# Tuning a minibinder against a Chloroflexota PD(D/E)XK endonuclease domain

The starting design is a 79-residue minibinder that lays its third helix across a PD(D/E)XK endonuclease domain-containing protein from Chloroflexota. All structures and binding outcomes here come from computation, not experiment.

Target: MPAHRDSFQLGRRAEDLFAAAARSRGWTVMPAPKEADIHEHWDFEIRKDGYARKVEVKAMKRESRSDERLNPEWVWIEFRNVRGEAGWLFGKANWIAFETADSFLVIDRHDLYQFVRRAVDRAARVESAREAKYKTYTRKGRPDQIAQIRLEDLRKIKKEEWTK

Starting design: MYRIKAEDLEYLLAVLKQLGRTSADAKEAFEEMTAKYAESGGAARVELTADDVDQLQHVLYALTDDKRVKAILKKVIRQ

Here is the predicted structure of the unmutated complex.
Amino acid sequence: MPAHRDSFQLGRRAEDLFAAAARSRGWTVMPAPKEADIHEHWDFEIRKDGYARKVEVKAMKRESRSDERLNPEWVWIEFRNVRGEAGWLFGKANWIAFETADSFLVIDRHDLYQFVRRAVDRAARVESAREAKYKTYTRKGRPDQIAQIRLEDLRKIKKEEWTK
Amino acid sequence: MYRIKAEDLEYLLAVLKQLGRTSADAKEAFEEMTAKYAESGGAARVELTADDVDQLQHVLYALTDDKRVKAILKKVIRQ
Repeated sequence: MPAHRDSFQLGRRAEDLFAAAARSRGWTVMPAPKEADIHEHWDFEIRKDGYARKVEVKAMKRESRSDERLNPEWVWIEFRNVRGEAGWLFGKANWIAFETADSFLVIDRHDLYQFVRRAVDRAARVESAREAKYKTYTRKGRPDQIAQIRLEDLRKIKKEEWTK
Repeated sequence: MYRIKAEDLEYLLAVLKQLGRTSADAKEAFEEMTAKYAESGGAARVELTADDVDQLQHVLYALTDDKRVKAILKKVIRQ
């Protein structure tokens, strides 16, 4: 279906753009093994000057395909995935790279967790996405637990911003 | 609220103590969970908040591949 293809293609596109941005800045880029991608939530290991970082790339959510130039106001944080397992916030990535219209916000996953721990009220459970701003969105019969924070929150805690 | 068997928490505490020698995050988690364990007064199960479980996942999934840790955490988060 087009929606599945669009989401998959957007994720693949974001990963390709991130790898190019990293390489242009002198990083060697290696894709994660399939087992690490699935179970540890990182897409790439990148290396520069004796340093290695595992990176999870999060594609930009779009309301339509023509809105590539518009940044979303809100981004989703995943505490527990649709299988009831640990979400990507608790993976092995050192960095999360959030795609924006023009760039990637490169964020230390530990710093993101610390921000989220303070900002998101994990005891406040809501059943609609609109209400899930800094609160835990849960759905009847579904194991996933997610919350929204502002894109601007990410800008305040980013380590770097890499133009595409 | 989540509940964890005292025996399972004791195992997690031992792992956190070892990791805490090289990780400030693990040391912090060790200290906080030790307090929770002490507050339980010897109860067979210890109560944990969602924040407690998030912290355990944050530290332990990042720093160890211990299969018993993974099994314990899976049991806890499925509540």

On that helix, Asp54, Gln57 and His58 gather around the target's Phe90, while Tyr61 rests on target Ala86. Binder Glu32 and Asp51 pair with target Arg117, and the fourth helix reaches target Arg80 and Glu85. Each mutant is compared with the working design, the best one so far.

## 1. H58V

Binder His58 packs against target Phe90, His110 and Tyr113 and hydrogen-bonds to His110. Does H58V favour or disfavour predicted binding?

It strongly disfavours predicted binding, and no reliable pose emerges. Valine is short and nonpolar, so it probably can neither fill this aromatic site nor replace the hydrogen bond.

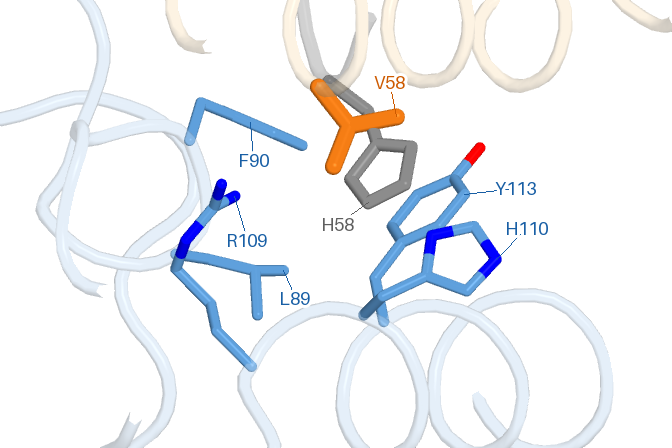
H58V by target Phe90, His110 and Tyr113, with the old side chain gray, the new one orange and target residues blue. In every panel, a dashed line is a polar contact in that particular model; some don't hold up in repeat predictions, and the text doesn't count them.

## 2. D51E+Q57R

Binder Asp51 forms a salt bridge with target Arg117, and Gln57 leans on target Phe90. Does D51E+Q57R retain, exceed or fall short of the working design's modelled binding?

It is predicted to fall far short, with no dependable placement. Arginine may be unwelcome on an arginine-rich face, though the longer acid could also contribute.

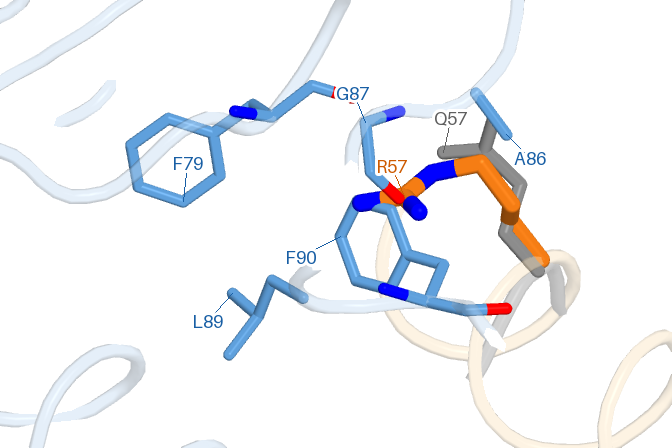
Q57R overlaid on the earlier pose, near target Ala86 and Phe90.

## 3. D54T+Q55S

Binder Asp54 touches target Phe90 and pairs with Arg122, while Gln55 has a backbone-mediated hydrogen bond with target Tyr113. Would D54T+Q55S be expected to raise or lower binding?

It is predicted to lower it sharply, and the pose becomes uncertain. Threonine cannot form a salt bridge and serine has little reach, so either may be responsible.

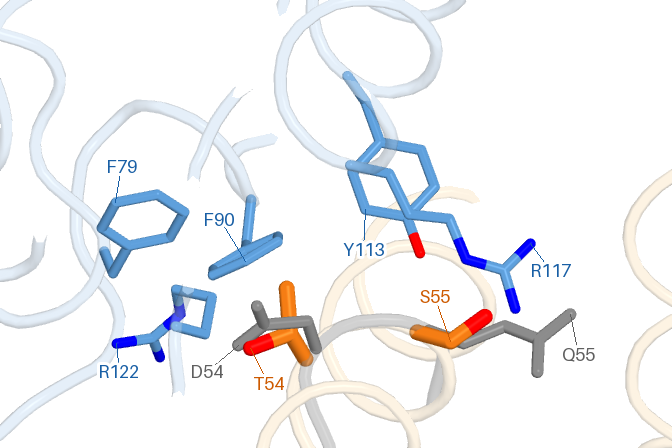
D54T+Q55S overlaid on the earlier pose, near target Phe90, Tyr113 and Arg122.

## 4. I77A

Binder Ile77, in the fourth helix, packs against target Arg80 and Glu85 and has a backbone-mediated hydrogen bond with Arg80. Is I77A predicted to strengthen binding?

Yes, it is predicted to, and it becomes the working design. Ala77 still touches Arg80, binder Arg78 gains a salt bridge to Glu85, and Gln57 reaches target Ala86. Binder Tyr2 loses its bond to Arg80, and Asp51 lets go of Arg117. The smaller side chain may let the helix settle against the target's loop.

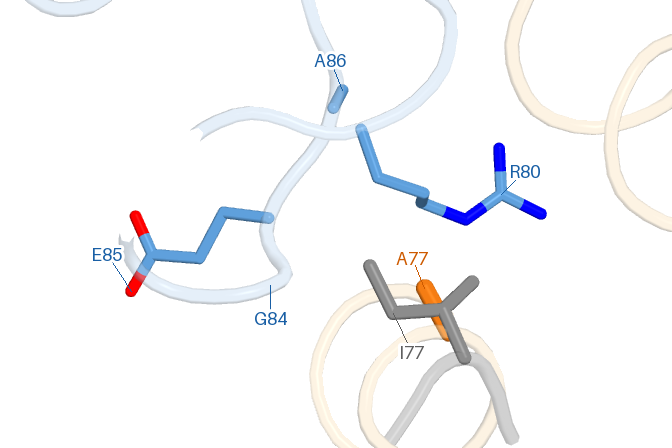
I77A beside target Arg80, Glu85 and Ala86.

## 5. D25E+Q57D

Binder Asp25, in the second helix, hydrogen-bonds to target His110. Gln57 now bonds to target Arg80 and lies against Ala86 and Phe90. Does D25E+Q57D help or hinder computed binding?

The model has it hindering greatly and finds no convincing pose. A short acid seems ill suited to nonpolar Ala86 and Phe90, though D25E may share the cost.

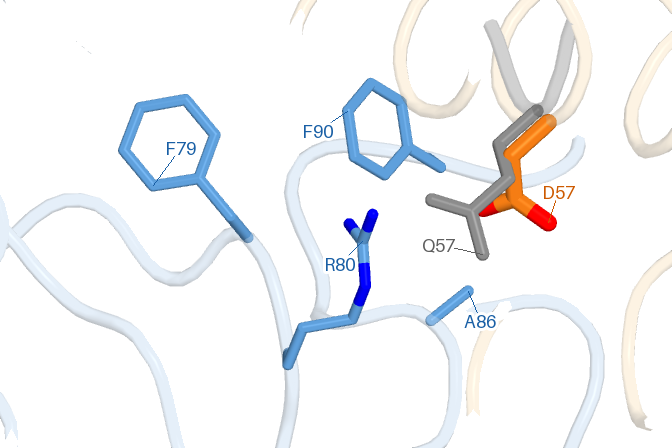
Q57D overlaid on the earlier pose, near target Arg80, Ala86 and Phe90.

## 6. Y2F+R78L

Binder Tyr2, in the first strand, hydrogen-bonds to target Gln145, and Arg78 pairs with target Glu85. Does Y2F+R78L match, exceed or fall short of the working design?

Its predicted binding falls far short. Phe2 only grazes target Arg80, Leu78 rests on target Gly84, and binder Gln57 leaves Ala86. Both substitutions remove a polar link, and either loss could matter.

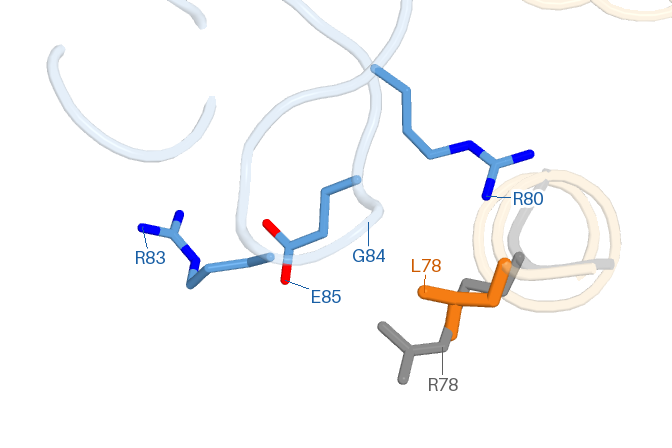
R78L beside target Gly84 and Glu85.

## 7. D54N+Q55S

Binder Asp54 now pairs with both target Arg80 and Arg122 beside Phe90, while Gln55 only brushes target Tyr113 and Arg117. Should D54N+Q55S raise or lower predicted binding?

A steep drop is expected, with no trustworthy pose. Asparagine keeps aspartate's shape without its charge, which points to the salt bridges, although Q55S again clouds the comparison.

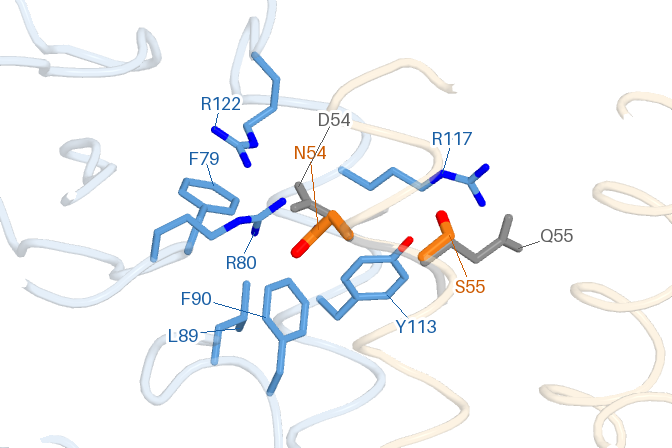
D54N+Q55S overlaid on the earlier pose, near target Arg80, Tyr113 and Arg122.

## 8. D25L+R78L

Binder Asp25 bonds to target His110, and Arg78 to target Glu85. Is D25L+R78L likely to strengthen modelled binding?

No, it is predicted to weaken it greatly. The leucines pack on target His110 and Gly84, and Gln57 again leaves Ala86. Nonpolar contact seems a poor trade for these polar bonds, but R78L is never tested alone.

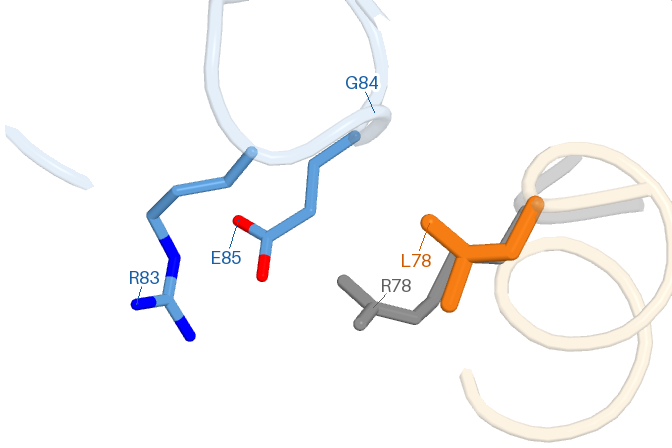
R78L near target Arg83, Gly84 and Glu85.

## 9. D25E+Y61E

Binder Asp25 bonds to target His110. Tyr61 covers target Ala86 and has a backbone-mediated hydrogen bond with Lys92. Is D25E+Y61E expected to favour or disfavour binding?

It heavily disfavours modelled binding, leaving the placement unresolved. Swapping a broad ring for an acid plausibly spoils the packing on Ala86, though that effect is not isolated.

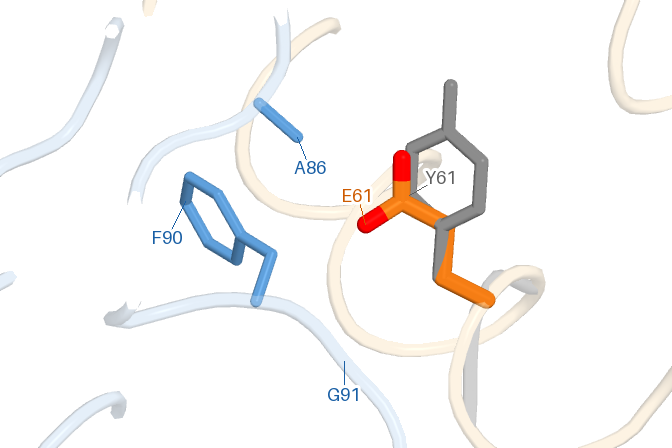
Y61E overlaid on the earlier pose, near target Ala86, Phe90 and Gly91.

## 10. A77K

Binder Ala77 sits against target Arg80. Does A77K retain, exceed or fall short of the working design's computed binding?

It falls far short in the prediction, without a credible pose. Lysine brings bulk and a positive charge next to an arginine. Since alanine also outdoes isoleucine, space here is probably tight.

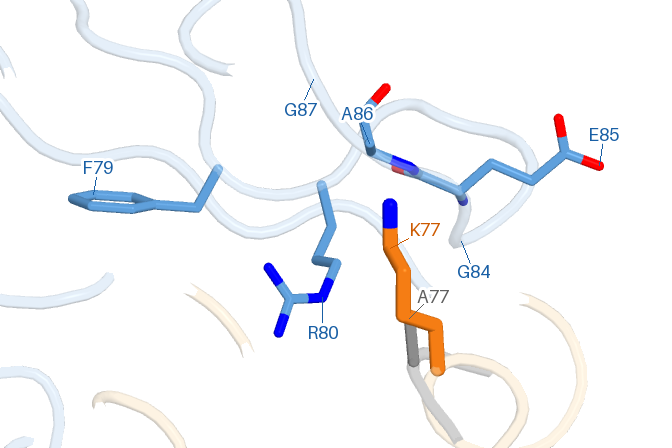
A77K overlaid on the earlier pose, near target Arg80 and Glu85.

## 11. D54S

Binder Asp54 bridges target Arg80 and Arg122 and touches Phe90. Would D54S be expected to raise or lower binding?

Predicted binding drops drastically, and no firm pose is found. This time the position changes alone. Mutants with threonine, asparagine and serine here all fare badly, suggesting that the negative charge is what counts.

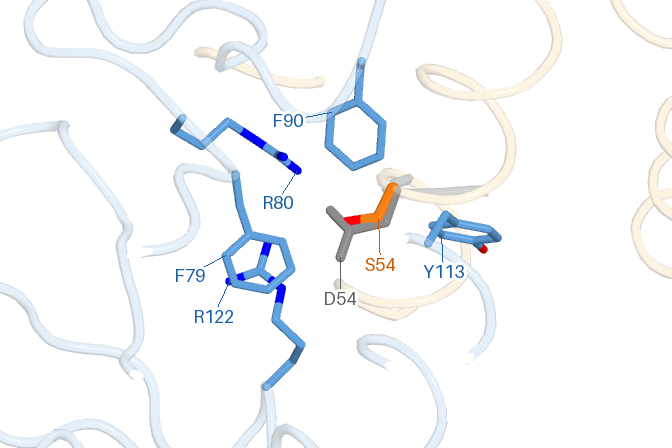
D54S overlaid on the earlier pose, near target Arg80, Phe90 and Arg122.

## 12. T64N

Binder Thr64, in the loop after the third helix, just grazes target Lys92. Is T64N predicted to strengthen binding?

No, it is expected to weaken it. Asn64 makes equally little contact. Binder Asp51 regains Arg117, but His58 loses a hydrogen bond to target Arg109 and Tyr61 loses its bond to Lys92. The loop may influence how the neighbouring helix is seated.

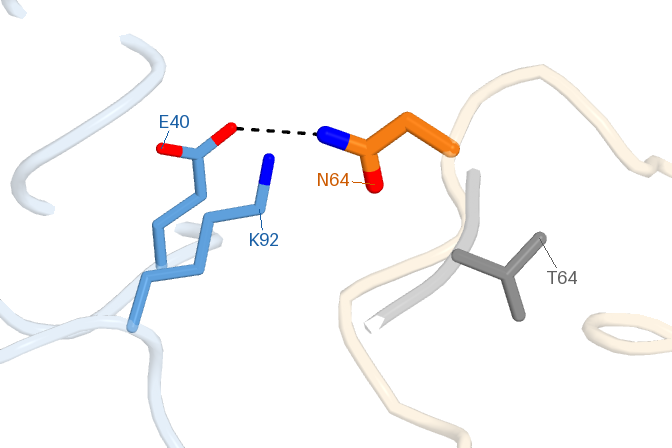
T64N near target Glu40 and Lys92, with the old binder overlaid on the new pose.

## 13. D25E+A62N

Binder Asp25 bonds to target His110, while Ala62 lightly meets target Gly91, Lys92 and Arg109. Does D25E+A62N help or hinder modelled binding?

It is predicted to hinder it. Glu25 switches to target Gln114, and Asn62 bonds to Arg109 and the Gly91 backbone. Meanwhile the Tyr2–Gln145, Gln57–Ala86 and His58–Arg109 contacts disappear, so the new bonds may simply displace better ones.

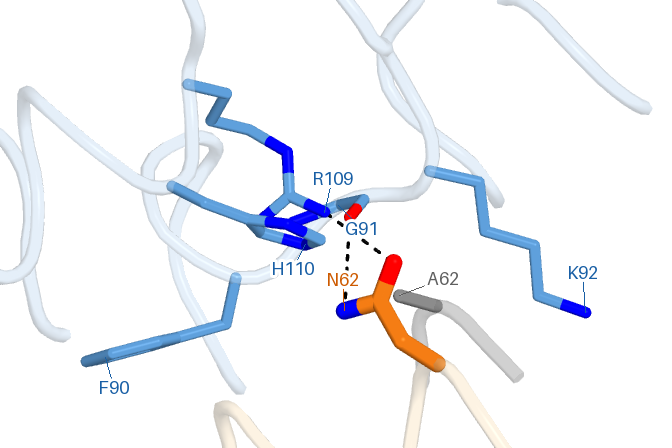
A62N beside target Gly91, Lys92 and Arg109.

## 14. F30Y+Q57L

Binder Phe30, in the second helix, has no lasting target contact. Gln57 bonds to target Arg80 and lies against Ala86 and Phe90. Does F30Y+Q57L match, exceed or fall short of the working design?

It exceeds it in predicted binding, and both substitutions carry forward. Leu57 gives up the hydrogen bond but keeps the packing, binder Arg78 now also packs on Glu85, and Tyr30 stays off the target. A nonpolar patch would explain the poor showing of arginine and aspartate at 57, though F30Y may contribute to this gain.

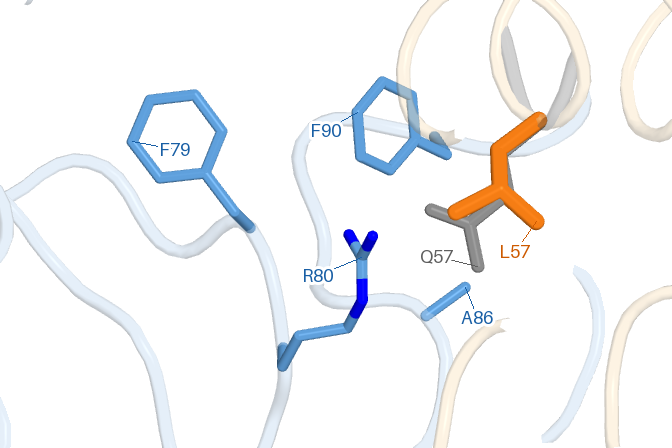
Q57L beside target Arg80, Ala86 and Phe90.

## 15. A38E

Binder Ala38, in the second helix, makes no regular contact with the target. Would A38E raise or lower predicted binding?

It is expected to lower it greatly. Glu38 is also clear of the target, yet the salt bridge from binder Arg78 to target Glu85 vanishes. The contacts do not explain this distant effect.

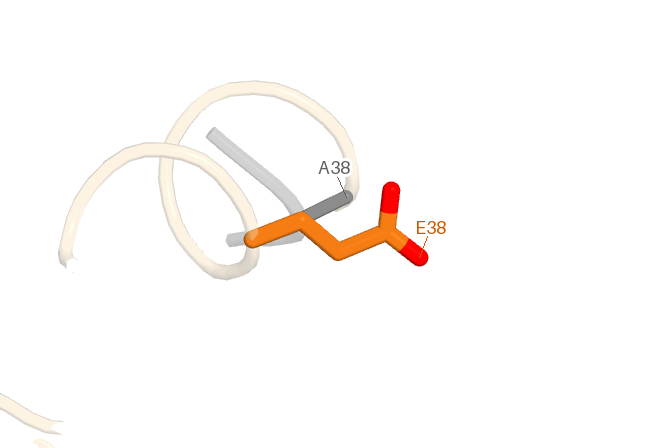
A38E, with no target residue close enough to draw.

## 16. M1I+A62F

Binder Met1 has no persistent target contact, and Ala62 skims target Gly91, Lys92 and Arg109. Is M1I+A62F likely to strengthen computed binding?

No, it is predicted to weaken it. Ile1 remains free, while Phe62 packs on Lys92 and gains a backbone-mediated hydrogen bond to it. Those contacts do not account for the decline. Both mutants that enlarge position 62 lose ground, hinting at crowding, but each carries a second substitution.

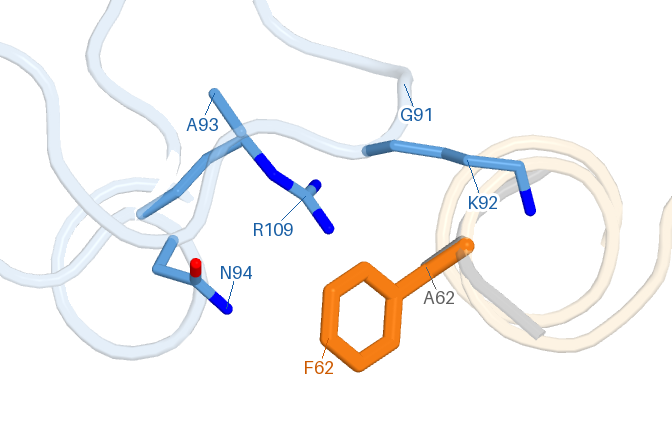
A62F beside target Gly91, Lys92 and Arg109.

## 17. Q55R

Binder Gln55 makes only glancing contact with target Tyr113 and Arg117. Is Q55R expected to favour or disfavour binding?

It disfavours computed binding. Arg55 puts a positive charge near Arg117, which loses its salt bridge to binder Glu32. Binder Asp51 slips off Arg122, and Arg78 shifts its packing from Glu85 to Gly84. Repulsion is the likely cause.

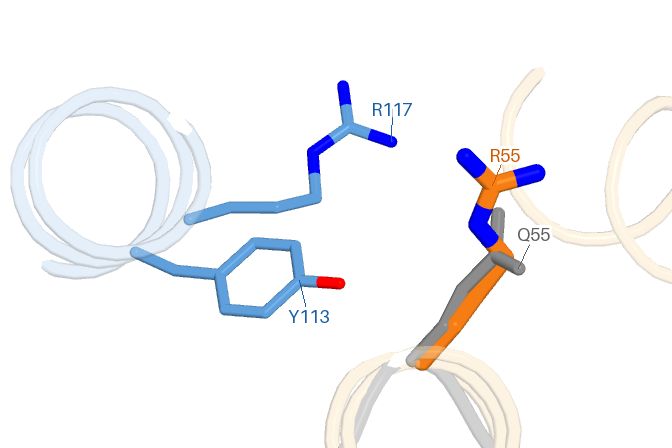
Q55R beside target Tyr113 and Arg117.

## 18. E47K+Q55L

Binder Glu47, in the second strand, has no stable target contact, and Gln55 brushes target Tyr113 and Arg117. Does E47K+Q55L retain, exceed or fall short of the working design's modelled binding?

It is predicted to exceed it, and both substitutions are kept. Leu55 packs on Tyr113, Lys47 stays clear of the target, and binder Asp51 stops touching Arg122. Leucine plausibly offers the ring more nonpolar surface than glutamine or serine without arginine's repulsion, though E47K could also play a part.

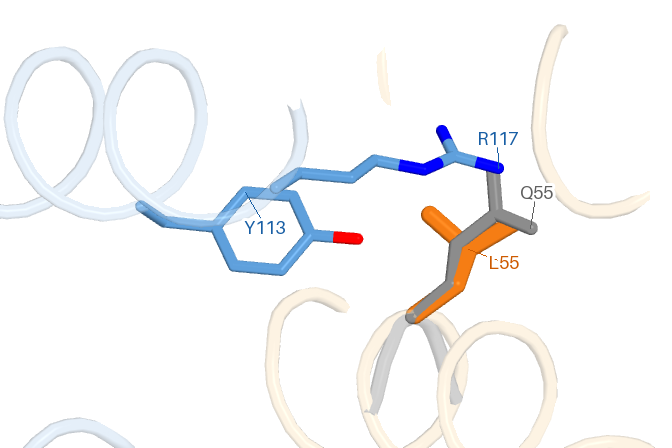
Q55L beside target Tyr113 and Arg117.

## What the target wants

The best design overall carries F30Y+E47K+Q55L+Q57L+I77A. Its predicted binding is far better than the starting design's, and its interface is modelled with confidence.

Final design: MYRIKAEDLEYLLAVLKQLGRTSADAKEAYEEMTAKYAESGGAARVKLTADDVDLLLHVLYALTDDKRVKAILKKVARQ

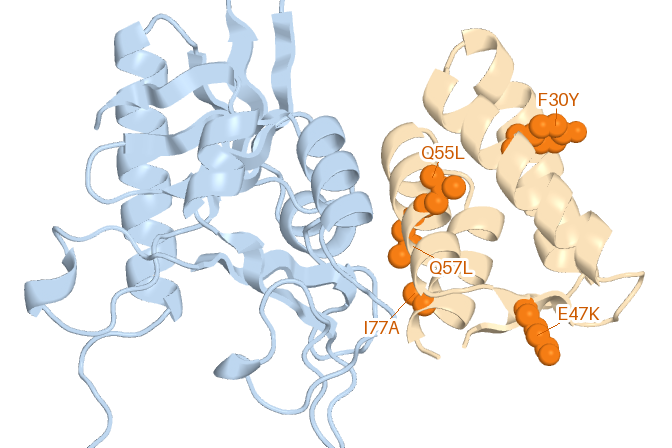
The whole final complex, with the target pale blue, the binder pale orange and side chains that differ from the start as orange spheres.

The predictions favour a third helix anchored by aspartate at 54, between target Arg80 and Arg122, and histidine at 58, against Phe90, His110 and Tyr113. In the fourth helix, they favour a small residue at 77 beside Arg80. These three preferences rest on single substitutions.

Paired substitutions suggest, less firmly, nonpolar packing around the anchors: leucine at 55 on Tyr113, leucine at 57 on Ala86 and Phe90, and tyrosine at 61 on Ala86. They also support polar links at the rim, from binder Arg78 to Glu85, Asp25 to His110 and Tyr2 to Gln145.

The predictions argue against neutralising position 54, placing positive charge at 55 or 77, and probably charging 57 or enlarging 62. They also favour keeping binder Thr64 and Ala38, since even residues with little or no target contact can matter.